# Designing a minibinder for an Asticcacaulis toxin

A phenylalanine stands out from a helix of the target, a toxin from Asticcacaulis (possibly just one domain of it). An 82-residue minibinder lays its second and third helices around that ring. All structures and binding effects here come from computation, not measurement.

Target sequence: MATYSLTADADRDLTAIYFYTFDSFGENQADLYTNRMISAFELLAQMPFSGRKVAHIHSDTRSFPHESHVIYYEVVDSDVVIIRILHHAQDPLRQFK

Starting binder: SIEELKKELIELKKELEEEIEELEEELEEEEEEEEEEEEIEEKAEDLKLIKRMIPKVLKNDKSKNAKMTMERLIKWARYVLN

The phenylalanine is the target's F19, contacted by the binder's L49, M53, T69, L73 and W76. Nearby on the target lie the aromatic Y20 and F22 and the acidic D23 and E27, while R94 and Q95 sit near the end of the chain. Every edit is made to the binder, and each variant is built on and compared with the running best.

## 1. E42D

Problem: E42, on the binder's helix 2, hydrogen-bonds to the target's Q95. What is the predicted net effect of E42D on binding?

Solution: A net gain. Aspartate keeps the charge on a shorter side chain but makes no lasting contact with the target in this model, so the contacts do not explain the gain. E42D is carried forward.

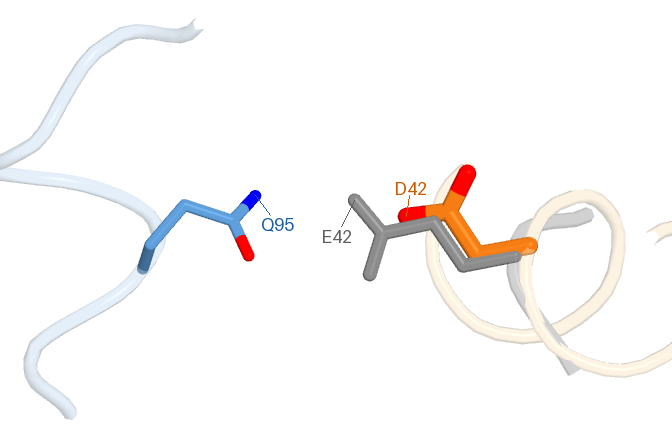
E42D near the target's Q95, with the old side chain in gray, the new one in orange and target residues in blue. These views use one predicted model apiece and draw its polar contacts as dashes; the text goes by what most predictions agree on, which may be fewer bonds.

## 2. M53H

Problem: M53, on helix 2, rests against the target's F19, F22 and D23. Would you expect M53H to improve or spoil binding?

Solution: It is predicted to spoil it badly. Histidine keeps those neighbors and hydrogen-bonds to the backbone of F19, while the binder's Y79 reaches the target's A8 and D9. However, binder hydrogen bonds to the target's E27 and T15 disappear. A rigid, polar ring probably fits poorly in this aromatic patch. M53 stays.

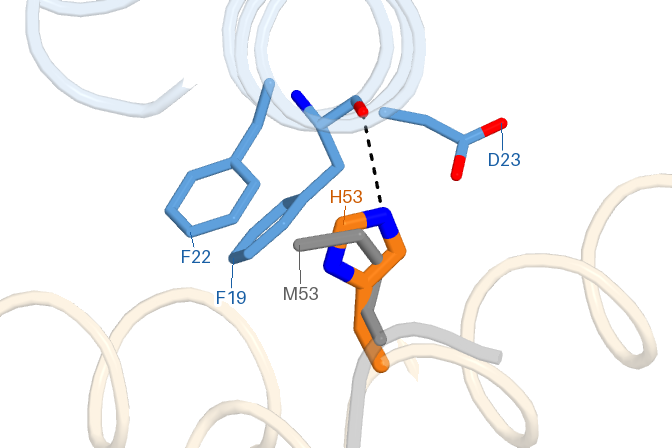
M53H with the target's F19, F22 and D23.

## 3. M53I

Problem: M53I replaces the same methionine, beside the target's F19, F22 and D23, with a branched hydrocarbon. Classify predicted binding as increased, decreased or unchanged.

Solution: Essentially unchanged. Isoleucine touches the same residues, though the binder's L49 loses contact with F19. One nonpolar side chain seems to stand in adequately for another. The edit is not kept.

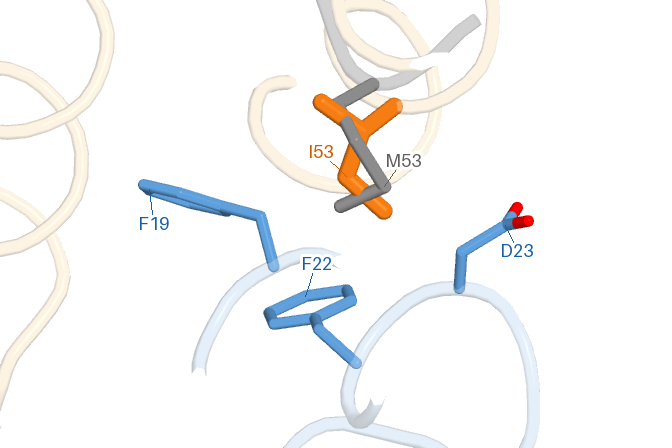
M53I with the target's F19, F22 and D23.

## 4. E35Q+L73F

Problem: E35, on helix 2, forms a salt bridge with the target's K97, and L73, on helix 3, leans on the target's F19. What net effect is predicted for E35Q+L73F?

Solution: A large loss, with no reliable placement of the binder on the target. Glutamine removes a charge and phenylalanine adds bulk beside F19. Either could be responsible, and neither edit is kept.

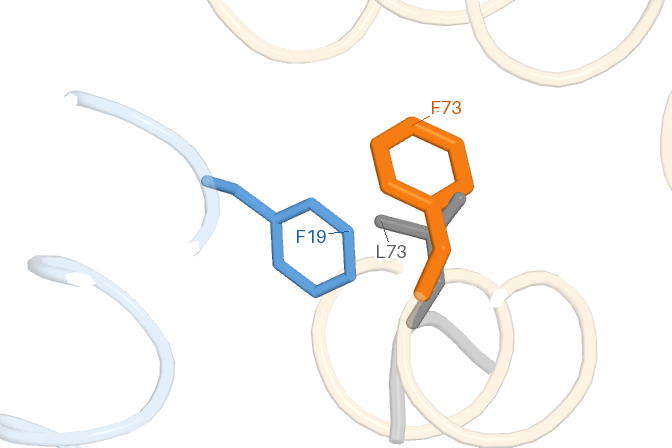
L73F with the target's F19.

## 5. L73Y

Problem: L73Y alone puts a tyrosine where leucine meets the target's F19. Is this likely to improve or spoil binding?

Solution: It is predicted to spoil it severely. Tyrosine still touches F19, and the binder gains contacts with the target's Y20 and F22. But the binder's L49 comes away from F19 and D23, and its R52 no longer lies against D23. The larger ring appears to shift the neighboring helix. L73 stays.

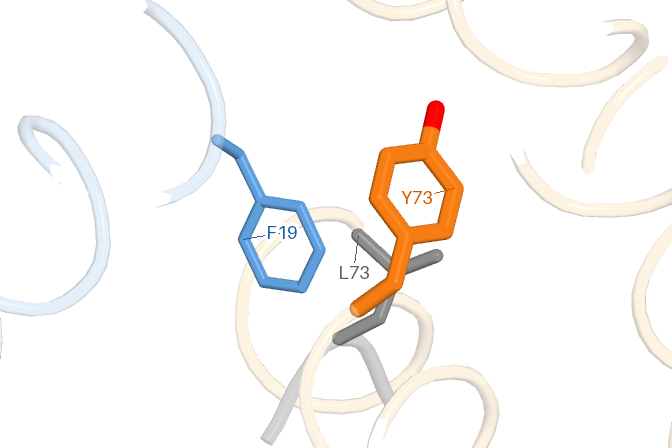
L73Y with the target's F19.

## 6. R72V

Problem: R72, on helix 3, hydrogen-bonds to the target's T15 and lies along F19. Is predicted binding increased, decreased or unchanged by R72V?

Solution: Decreased. Valine touches T15 but offers no hydrogen bond and no longer reaches F19. Arginine probably suits this spot because its long stem covers the ring while its tip finds a polar partner. R72 stays.

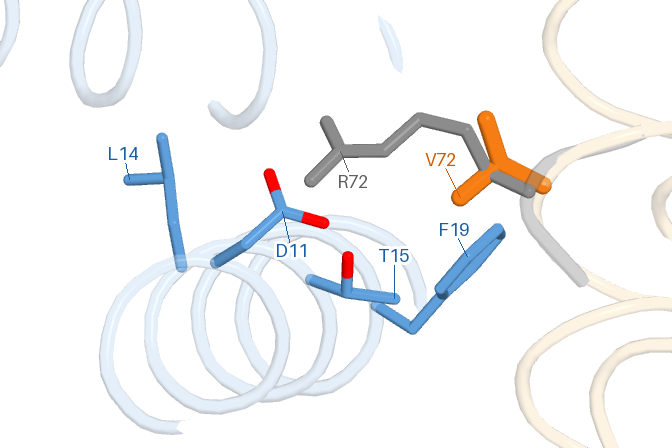
R72V with the target's D11, L14, T15 and F19.

## 7. E35D

Problem: E35D shortens the binder's acid that pairs with the target's K97. What is the expected net effect on binding?

Solution: Little or none. Aspartate gives up the salt bridge and only grazes the target's R94, while the binder's R72 picks up a contact with the target's Y18. The K97 pairing seems dispensable, at least while the negative charge remains. The edit is not kept.

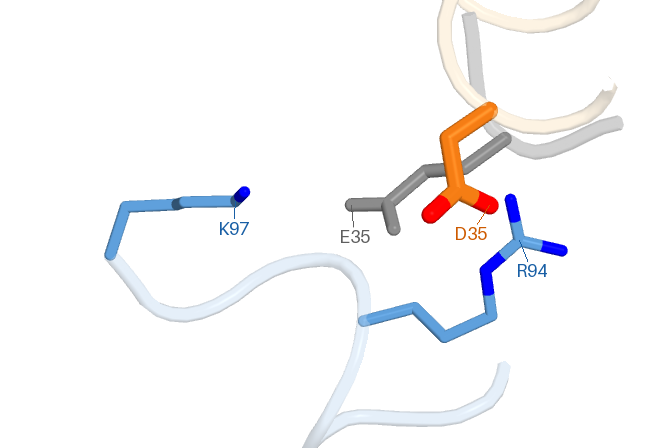
E35D with the target's R94 and K97.

## 8. L73W

Problem: L73W swaps the leucine touching the target's F19 for tryptophan. Do you expect it to help or harm binding?

Solution: It is predicted to do great harm, and the model no longer settles on a trustworthy complex. Every aromatic tried here comes with a large loss, though phenylalanine had a companion edit. The space beside F19 is probably too tight for a ring. L73 stays.

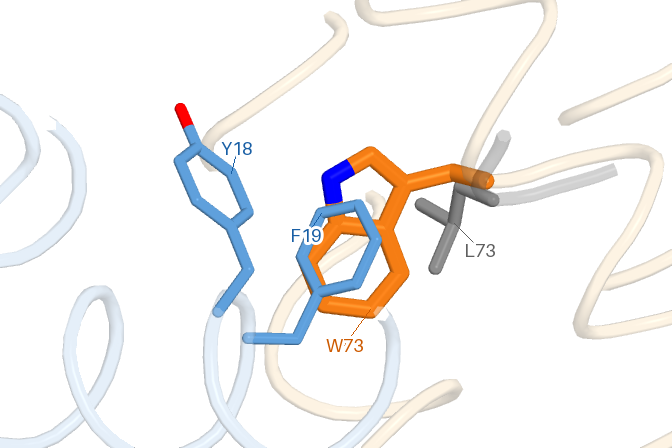
L73W laid onto the earlier design's pose, with the target's Y18 and F19.

## 9. E38K

Problem: E38, on helix 2, makes a salt bridge with the target's R94. Classify the predicted effect of E38K on binding.

Solution: Sharply decreased. Lysine still lies against R94, but the salt bridge is gone, and the binder's R52 loses its close fit against the target's D23. Setting a positive charge beside an arginine likely turns attraction into repulsion. E38 stays.

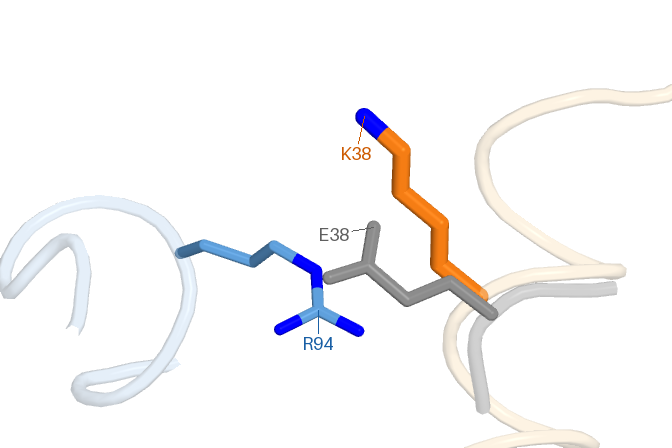
E38K with the target's R94.

## 10. E45L+N65K

Problem: E45, on helix 2, has no consistent partner on the target, and N65, on helix 3, just brushes the target's D31. What net effect is predicted for E45L+N65K?

Solution: A net gain. K65 settles against D31 and forms a salt bridge, while L45 makes no lasting target contact. The new charge pair is a plausible explanation, but neither edit is tested alone, so the credit cannot be divided. Both are carried forward.

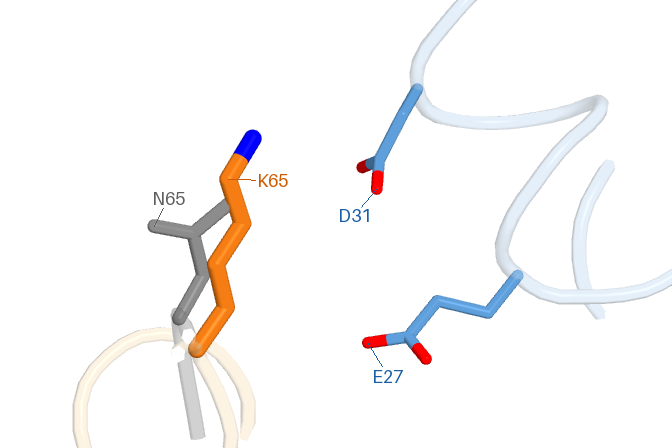
N65K with the target's E27 and D31.

## 11. R52Y

Problem: R52, on helix 2, lies against the target's D23 and forms a salt bridge with it. Should R52Y improve or spoil binding?

Solution: It is predicted to spoil it considerably. Tyrosine touches D23 and hydrogen-bonds to it, and the binder's D46 pairs with the target's R12. Yet the binder's L49 leaves F19 and D23, and its K56 loses a hydrogen bond to the D23 backbone. A neutral ring seems a poor substitute for a flexible cation facing this acid. R52 stays.

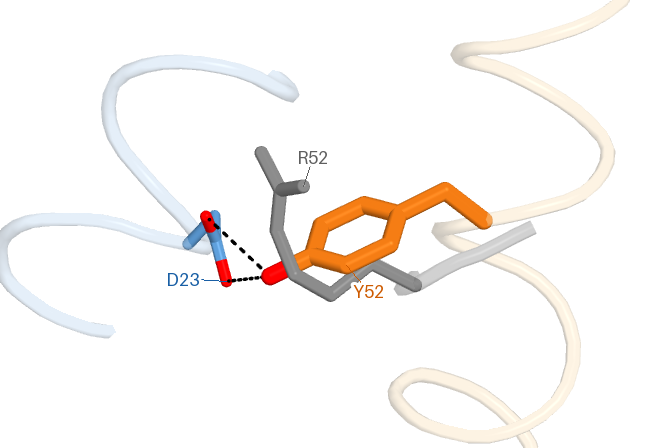
R52Y with the target's D23.

## 12. M53V

Problem: M53V puts a smaller side chain where methionine meets the target's F19, F22 and D23. Is predicted binding increased, decreased or unchanged?

Solution: Increased. Valine keeps those contacts, and the binder's V57 and N60 now also reach F22. With histidine much worse and isoleucine about neutral, a compact nonpolar residue may be what lets helix 2 sit closer to the target. M53V is carried forward.

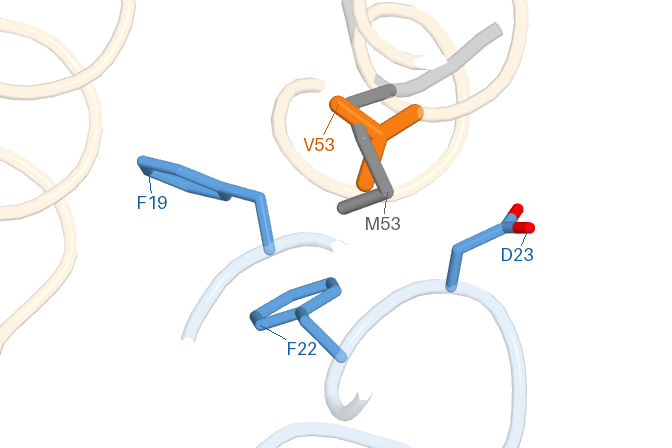
M53V with the target's F19, F22 and D23.

## 13. K56Y

Problem: K56, on helix 2, forms a salt bridge with the target's D23 and hydrogen-bonds to its backbone. What is the expected net effect of K56Y on binding?

Solution: A large loss. Tyrosine lies against the target's F22, but both links to D23 vanish. The binder's V53 and R72 also lose F19, and its N60 loses F22. As at position 52, an aromatic contact apparently cannot replace the charge pairing. K56 stays.

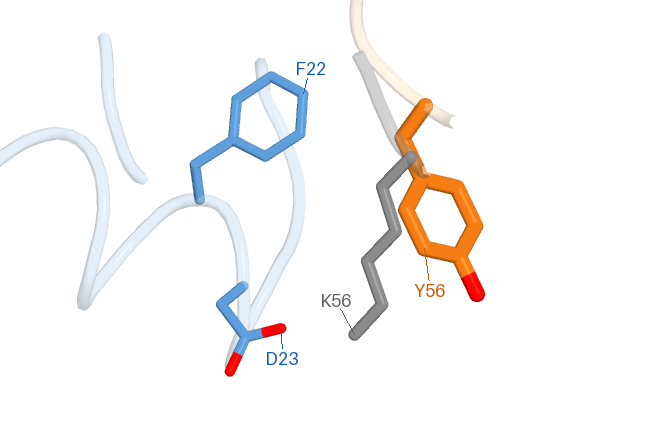
K56Y with the target's F22 and D23.

## 14. E38F

Problem: In the running best, the binder's E38 both rests against the target's R94 and pairs with its charge. Would E38F tend to improve or spoil binding?

Solution: It is predicted to spoil it badly, leaving no dependable bound arrangement. Phenylalanine can stack against arginine in principle, but its failure alongside that of lysine suggests this position needs a negative charge. E38 stays.

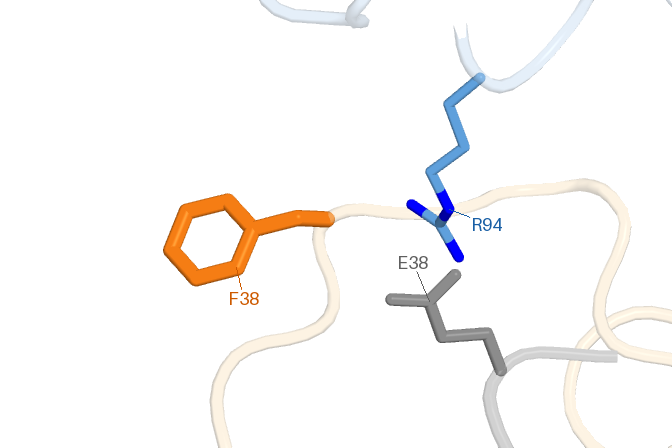
E38F laid onto the earlier design's pose, with the target's R94.

## 15. N60L

Problem: N60, on helix 2, touches the target's F22 and hydrogen-bonds to its E27. Classify the predicted effect of N60L on binding.

Solution: Greatly decreased, and the binder's position becomes uncertain. Leucine cannot make the hydrogen bond, and its forked end may crowd the site. Without a reliable structure, the cause remains open. N60 stays.

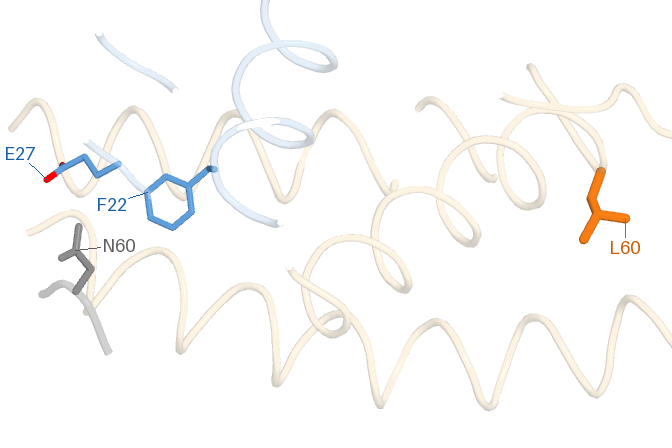
N60L laid onto the earlier design's pose, with the target's F22 and E27.

## 16. E38F+W76F

Problem: The binder's E38 pairs with the target's R94, while W76, on helix 3, covers the target's T15, A16 and F19. What net effect is predicted for E38F+W76F?

Solution: A large loss, with no credible complex emerging. E38F alone already does this, so we learn only that the smaller ring at position 76 does not rescue it. Neither edit is kept.

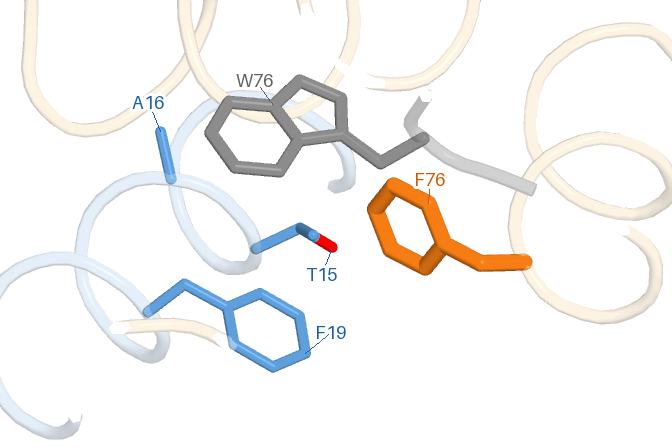
W76F laid onto the earlier design's pose, with the target's T15, A16 and F19.

## 17. N60V

Problem: N60V replaces the asparagine that meets the target's F22 and E27 with valine. Do you expect better or worse binding?

Solution: Neither, by the prediction. Valine keeps the F22 contact without the hydrogen bond, and the binder's K56 also reaches F22. Farther off, the binder's E38 fits less closely against the target's R94, and its D42 loses a salt bridge that it forms with R94 in the running best. Since valine is tolerated, leucine's trouble is more likely size or shape than the missing hydrogen bond. The edit is not kept.

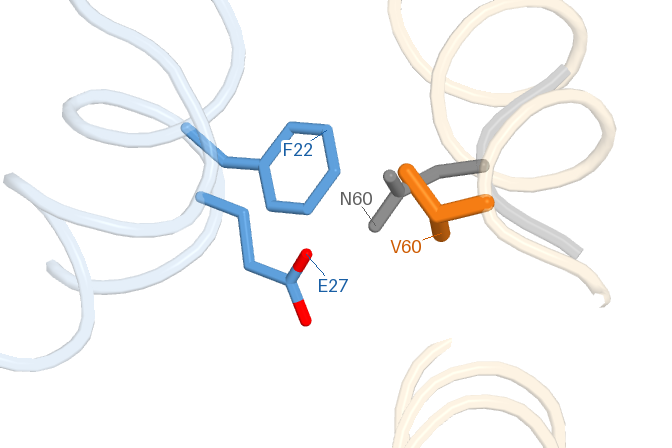
N60V with the target's F22 and E27.

## What this target wants

The best design overall is variant 12, carrying E42D+E45L+M53V+N65K. It is predicted to bind far better than the starting design, with a confidently modelled interface.

Final binder: SIEELKKELIELKKELEEEIEELEEELEEEEEEEEEEEEIEDKALDLKLIKRVIPKVLKNDKSKKAKMTMERLIKWARYVLN

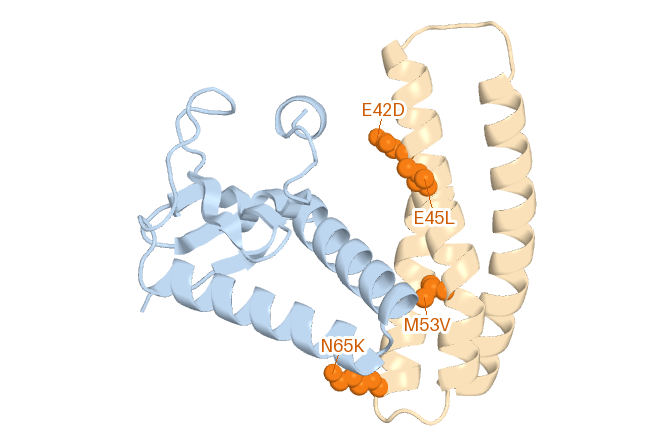
The final complex, with the target in pale blue, the binder in pale orange and side chains that differ from the start as orange spheres.

The predictions favor a snug nonpolar fit around the target's F19 and F22. On the binder, that means a compact valine at 53, leucine at 73, and arginine at 72 to span F19 and T15. The binder's L49, V57, T69 and W76 complete this surface, though none is tested alone.

Around that core, the predictions favor complementary charges: the binder's R52 and K56 facing the target's D23, and its E38 facing R94. The binder's D42 and K65 also pair with the target's R94 and D31 in the final model, although the worth of those salt bridges is not isolated. Binder position 35 tolerates either acid, and position 60 accepts asparagine or valine.

The predictions argue against aromatic rings at binder positions 52, 56 and 73, histidine at 53, lysine or phenylalanine at 38, leucine at 60, and shortening R72 to valine. A new contact seldom appears to pay when it disturbs the fit around the target's F19 and D23.